Substitutions in a minibinder against a bacterial peroxiredoxin

The starting design is a 91-residue minibinder that lays one strand alongside a strand of its target, a peroxiredoxin from Pseudomonadota, and rests a helix against the target's helices.

Target sequence: MNDGGADTAPNPMQLMLSALGACTAITLHMYAGRKQWPLSHVDVDLQLNPEGKPADANQITRSITLHGELDDEQRQRLLQIANACPVHKLLEGKVSIPTALTEAAQA

Starting design: SDESVSVEAEPEGDELRIKIKMDGGELVSIKVPISSSDDDSEEEVVRAAFKSALRAAKSSSSSSSSALAVVVVVALVPNYAFLRRLDDDDD

Structure prediction before any mutation:
């Protein structure tokens, strides 16, 4: 039953990386499909803190491989689209999480 | 590196096959609907993706498949709205 830790299930950071990777791949394929560009498949490789774990900063590297007979202009546009995907924009910016406990209303 | 994840995606007709592999872990494969036309509604895409996630979860006893299926569906919804805005900007 218990084999310890997250050996059998993805941990929250793996889920976060998966969300970024899926967002990237879905966005690229949907955009290329709407433009009828010949994107045959996409590989997205993601690493959290490949150079170690800085206490005050985190780094996510994302390596995208675009397969298909795409010209340079198409490849540059797809890179722009990847950088603009919603999950990327959320993670790229400063995130503020104001938090409060709430009480049941007493009139 | 603390964590690594590989994602591969390939169109299969009106669907996108997404494969996710975690460092040293199993490969999880999920299909979600994508539209290459302007006619598909967001609801149709989300509904089909949810069915695909349920199918993947049912066919696997692994919590990894269930969790990743949910992640893919959650990632799909905001992309649909985002891509509609991009088409407007391109014009």
């Amino acid at each position: 039953m218990n084999d310890g830790g997250a050996d059998t299930a993805p941990n929250p950071m793996q889920l976060m990386l998966s969300a970024l990777g899926a967002c990237t791949a879905i966005t690229l394929h949907m955009y290329a499909g709407r433009k009828q560009w010949p994107l045959s498949h996409v590989d997205v490789d993601l690493q959290l803190n490949p150079e170690g774990k800085p206490a005050d900063a985190n780094q996510i590297t994302r390596s995208i491989t675009l397969h298909g007979e795409l010209d340079d202009e198409q490849r540059q546009r797809l890179l722009q689209i990847a950088n603009a995907c919603p999950v990327h924009k959320l993670l790229e910016g400063k995130v503020s999480i104001p938090t409060a406990l709430t009480e049941a209303a007493q009139a | 590196s603390d964590e690594s994840v590989s994602v591969e995606a390939e169109p299969e007709g009106d669907e996108l096959r997404i494969k996710i592999k975690m460092d040293g872990g199993e490969l999880v494969s999920i299909k979600v609907p994508i539209s290459s036309s302007d006619d598909d509604s967001e609801e149709e895409v989300v509904r089909a993706a949810f069915k695909s996630a349920l199918r993947a979860a049912k066919s696997s006893s692994s919590s990894s498949s269930s969790a990743l299926a949910v992640v893919v569906v959650v990632a799909l919804v905001p992309n649909y709205a985002f891509l509609r805005r991009l088409d407007d900007d391109d014009d």

The structures and outcomes described here are all computed predictions, not measurements.

The binder's first strand forms backbone hydrogen bonds with target Val42, Val44, Leu46 and Leu48. Its second strand and second helix cover a largely nonpolar surface that includes target Ile26 and Met30, and its acidic tail reaches target Arg34, Lys35 and Arg77. Each design modifies the running best, initially this one.

The first design, S1Q/E3V, replaces Ser1, which touches target Pro50, and Glu3, which hydrogen bonds to target Asn11 and Gln14. It is expected to leave affinity about the same and is not kept. Gln1 has no stable partner, while Val3 lies against target Met13, Gln14 and Leu17 and preserves the backbone bond to Leu48. Nonpolar contact may compensate for the lost hydrogen bonds.

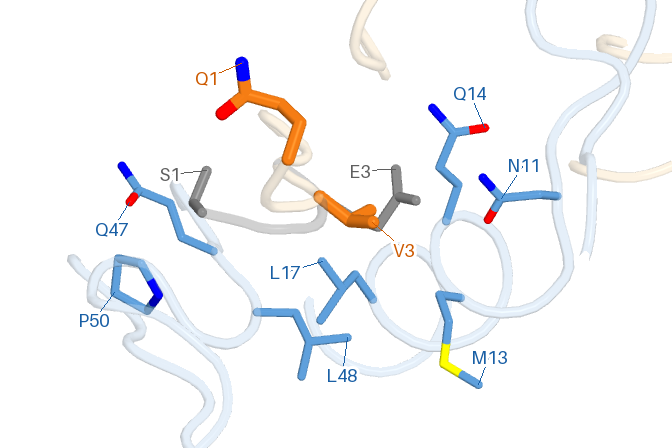
S1Q/E3V near target Asn11, Gln14, Leu17 and Pro50, with old side chains gray, new ones orange and target residues blue. Dashes in these pictures mark polar contacts in a single prediction; the text goes by what most predictions agree on, which may be fewer bonds.

In E10A/D90S, the original Glu10 rests on target His41, and Asp90 bonds to target Tyr31, Lys35 and Arg77. No appreciable change in affinity is expected. Ala10 still meets His41, but Ser90 only grazes Lys35, suggesting that the two salt bridges of Asp90 add little, as is common for exposed charges.

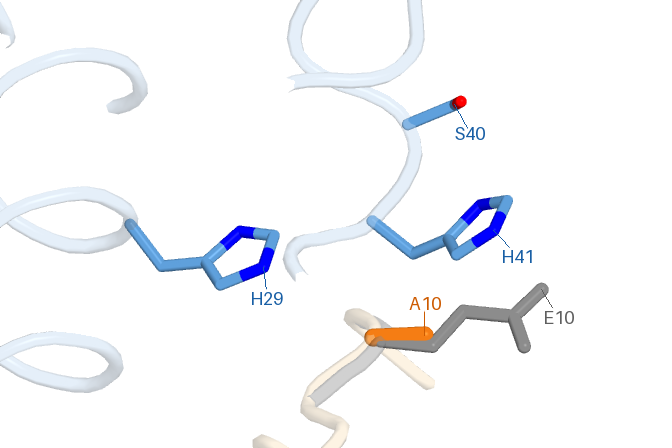
E10A beside target His29, Ser40 and His41.

S1Q alone changes the terminal serine next to target Pro50. Predicted affinity holds steady. Glutamine again finds no lasting contact, so the touch on Pro50 appears dispensable.

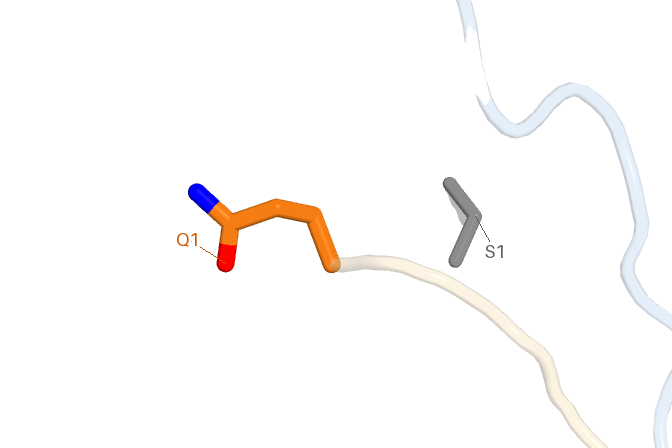
S1Q, with the old binder superimposed on the new pose.

E10L/D87I removes two acids, one against target His41 and one paired with target Arg34. The pair is expected to be neutral for affinity. Leu10 stays on His41, and Ile87 leans on target Tyr31 and Arg34, perhaps trading a salt bridge for packing of similar worth.

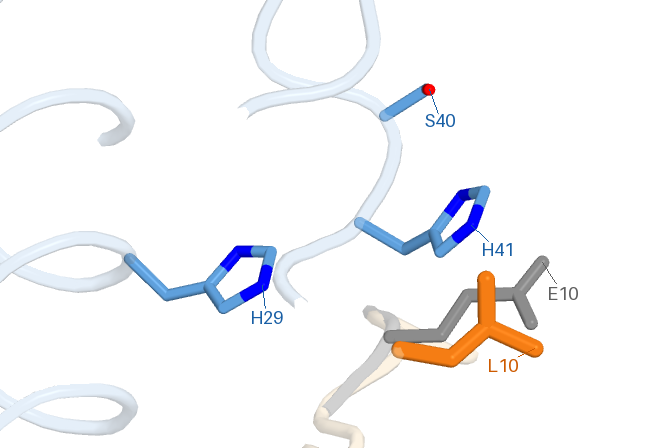
E10L beside target His29, Ser40 and His41.

S36K alters a binder loop serine with no consistent target contact. Affinity is expected to stay level, and the starting design remains the running best. The lysine likewise finds no partner on the target.

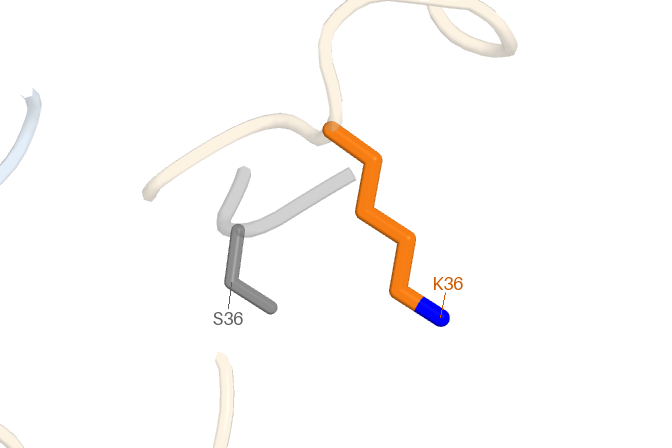
S36K, with the old binder overlaid on the new pose.

L76Y/P78M changes the second helix, where Leu76 touches target Ile26 and Pro78 touches target Pro86. This design is expected to enhance affinity and becomes the running best. Tyr76 spans target Ile26 and Met30, while Met78 retains Pro86. Elsewhere, binder Leu68 gains target Pro10 and binder Phe82 loses target Thr27. The aromatic ring may cover more nonpolar surface, and removing a proline may steady the helix by restoring a backbone hydrogen bond donor. Because the substitutions arrive together, neither can be credited alone.

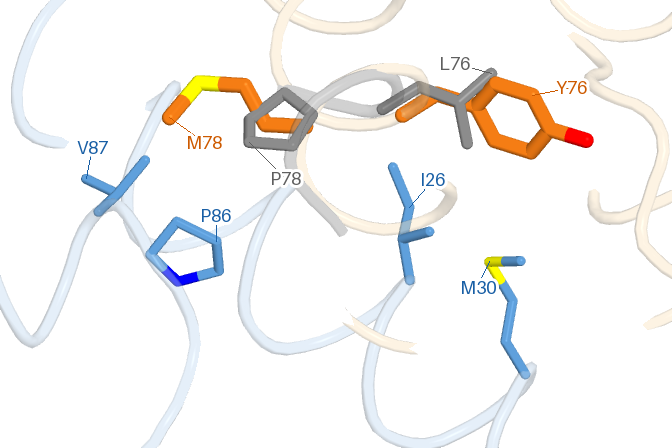
L76Y/P78M with target Ile26, Met30, Pro86 and Val87.

G24S adds a side chain to a loop glycine that does not engage the target. Expected affinity is little altered. Ser24 also stays unengaged, and the few contact shifts along the binder's helix have no evident net effect.

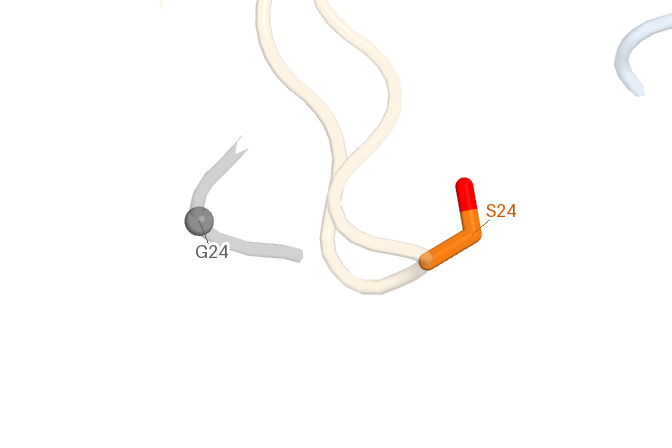
G24S, with the old binder superimposed on the new pose.

A75H/L83P replaces Ala75, which sits against target Ala22 and Cys23, and Leu83, which contacts target Met30 and Tyr31 and bonds through its backbone to Arg34. The combination is expected to reduce affinity and is dropped. His75 meets target Ile26 instead, Pro83 has no stable target contact, and binder Leu68, Val71 and Asn79 each lose a neighbor on the target. Proline may distort the helix while removing a useful nonpolar side chain, and histidine may fit poorly where alanine sat, but their effects cannot be separated.

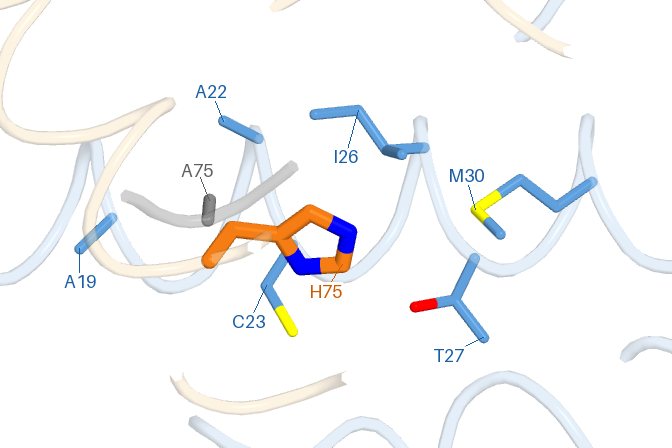
A75H among target Ala22, Cys23 and Ile26.

I34F enlarges a loop residue that touches target His29. It is expected to make little difference to affinity. Phe34 reaches both His29 and Met30 of the target, so an added contact does not by itself guarantee a gain.

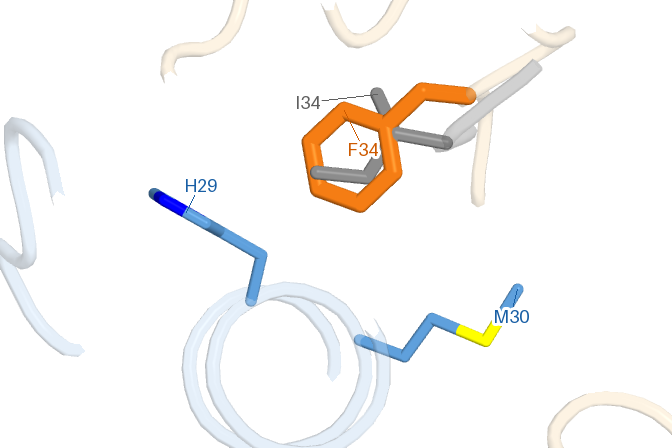
I34F beside target His29 and Met30.

D2R/L83Y changes Asp2, bonded to target Leu48 and Asn49, and Leu83, seated on target Met30 and Tyr31. Predicted affinity is comparable to that of the running best. Arg2 bonds instead to the backbone of target Pro50, and Tyr83 makes no lasting contact. The contacts do not explain why these losses are tolerated, but the result cautions against blaming the A75H/L83P outcome on lost leucine packing alone.

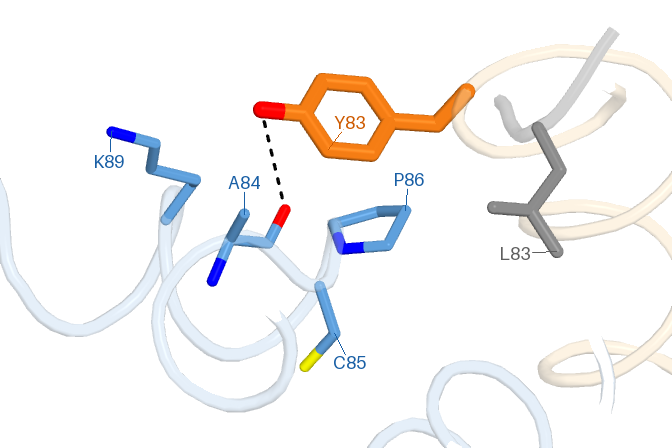
L83Y with target Ala84, Cys85, Pro86 and Lys89, the old binder overlaid on the new pose.

N79A shortens a helix residue that lies against target Cys23, Ile26 and Thr27, hydrogen bonding to Thr27 and the Cys23 backbone. The substitution is expected to enhance affinity, and it joins L76Y/P78M in the running best. Ala79 fits against Ile26 and Thr27, and binder Phe82 regains its contact with Thr27. A buried amide must shed water, a cost that its hydrogen bonds may not repay here. Alanine also favors a helix and may let this one settle more closely.

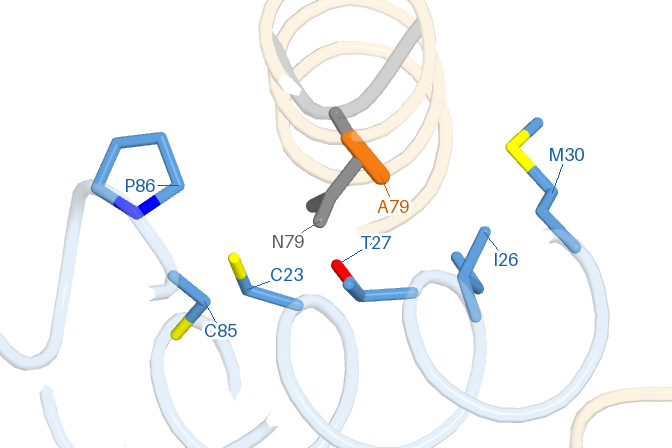
N79A among target Cys23, Ile26 and Thr27.

In S4R/M22L, the outgoing Ser4 only brushes target Leu17, Leu46 and Gln47, while Met22 rests on target Pro10 and Gln14. Affinity is expected to remain similar. Arg4 forms a salt bridge with target Asp45 and lies along Gln47, and Leu22 keeps the methionine's partners. Losses elsewhere, including the bond from binder Glu3 to target Gln14, might offset the bridge, or the bridge may simply be worth little.

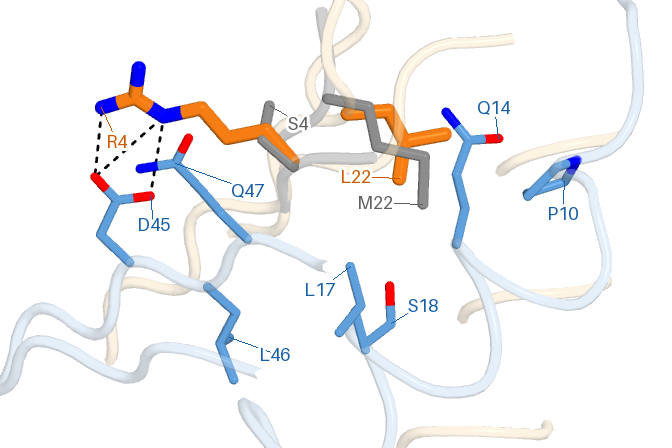
S4R/M22L with target Pro10, Gln14, Asp45 and Gln47.

A75E places an acid where alanine meets target Ala22 and Cys23. The expected effect on affinity is negligible. Glu75 keeps both contacts and adds target Ala19, while binder Met78 loses target Val87. The position can therefore take a larger side chain, perhaps provided that it is flexible.

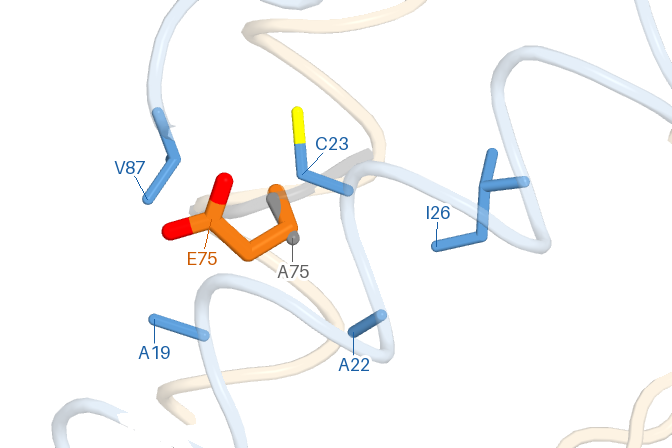
A75E near target Ala19, Ala22, Cys23 and Val87.

E3V/S4R replaces the glutamate bonded to target Asn11 and Gln14 and the serine that skims target Gln47. This design, too, is expected to match the running best in affinity. Val3 meets target Met13, Gln14 and Leu17, and Arg4 again pairs with target Asp45. The strand probably depends more on its backbone bonds than on these side chains.

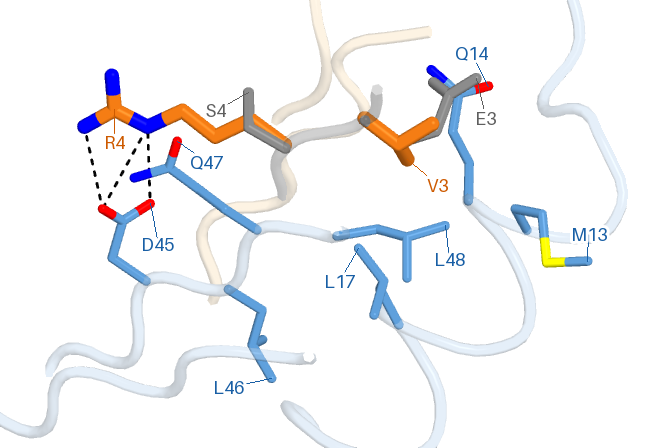
E3V/S4R with target Met13, Gln14, Leu17 and Asp45.

S36K/A75E changes the unengaged loop serine and the alanine on target Ala22 and Cys23. No shift in affinity is predicted. Lys36 remains free of the target and Glu75 again adds target Ala19, much as each behaves separately.

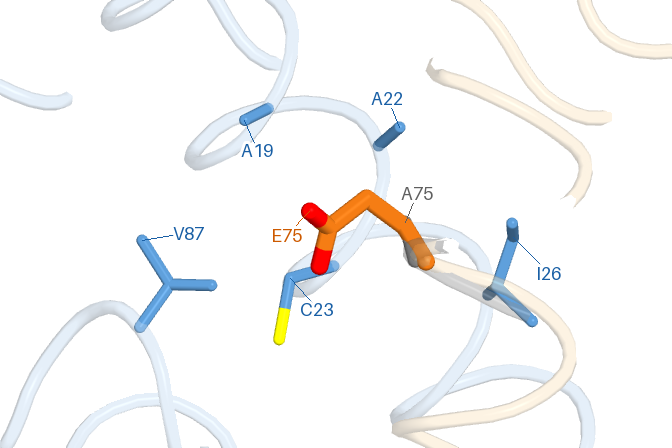
A75E beside target Ala19, Ala22 and Cys23.

E3V/A75E alters that same alanine together with Glu3, the partner of target Asn11 and Gln14. Expected affinity is essentially unchanged. Val3 and Glu75 make much the same contacts as before. Elsewhere, gains and losses may cancel, as when binder Ala67 takes over from Leu68 against target Pro10.

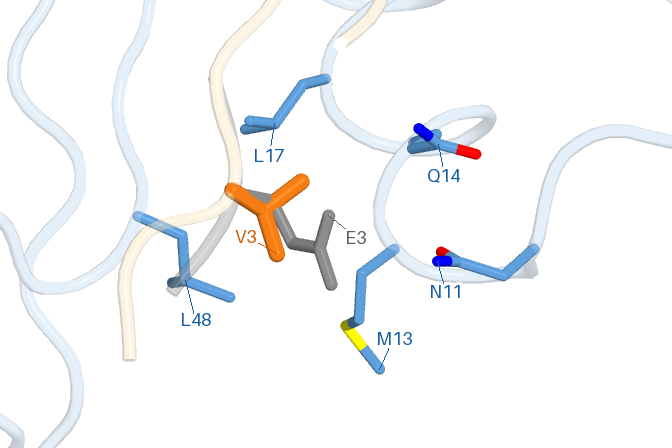
E3V among target Asn11, Met13, Gln14, Leu17 and Leu48.

S65A changes a helix serine with no regular partner on the target. It is expected to neither enhance nor reduce affinity. Ala65 also lacks a partner, and binder Asp88 loses its bonds to target Tyr31 and Arg77. A helix-favoring alanine is apparently not useful at every position.

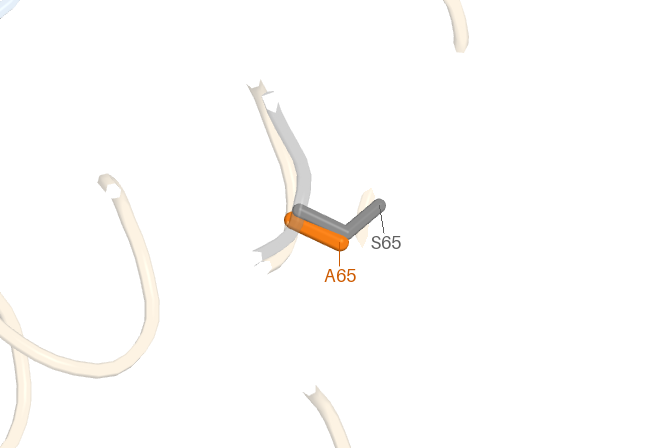
S65A, with no target residue near enough to be drawn.

E10L/D90E replaces Glu10, on target His41, and Asp90, which in the running best only just reaches target Arg77. Affinity is expected to stay about where it is, and the pair is not kept. Leu10 maintains the His41 contact and Glu90 forms a salt bridge with target Lys35, which may be too exposed to contribute much.

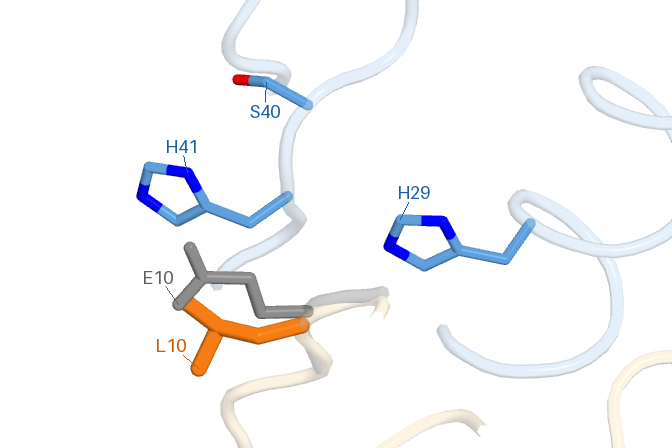
E10L near target His29, Ser40 and His41.

The best design overall carries L76Y/P78M/N79A and is expected to enhance affinity greatly over the start.

Final design: SDESVSVEAEPEGDELRIKIKMDGGELVSIKVPISSSDDDSEEEVVRAAFKSALRAAKSSSSSSSSALAVVVVVAYVMAYAFLRRLDDDDD

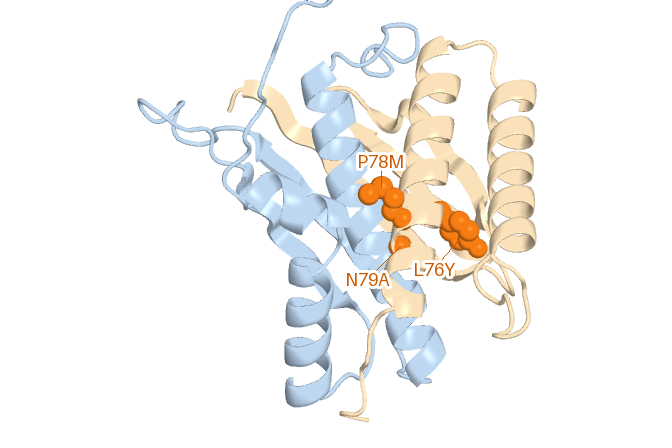
The final complex, with the target pale blue, the binder pale orange and the side chains of L76Y/P78M/N79A as orange spheres.

The predictions favor a binder that pairs its first strand with target residues 42 to 48 and covers the neighboring helical surface with nonpolar side chains, including binder Val5, Val7, Leu16, Ile18, Val71, Phe82 and Leu83. The gains come from the second helix. There the predictions prefer a small nonpolar residue to asparagine at position 79, against target Ile26 and Thr27. They also favor, as a pair, tyrosine at 76 over target Ile26 and Met30 and methionine at 78 against target Pro86 and Val87.

Binder positions 3, 4 and 10 tolerate varied side chains, position 75 accepts alanine or glutamate, and added salt bridges on the strand or tail bring no predicted benefit. The combination to avoid is histidine at 75 with proline at 83. More tentatively, the predictions favor keeping proline out of this helix altogether.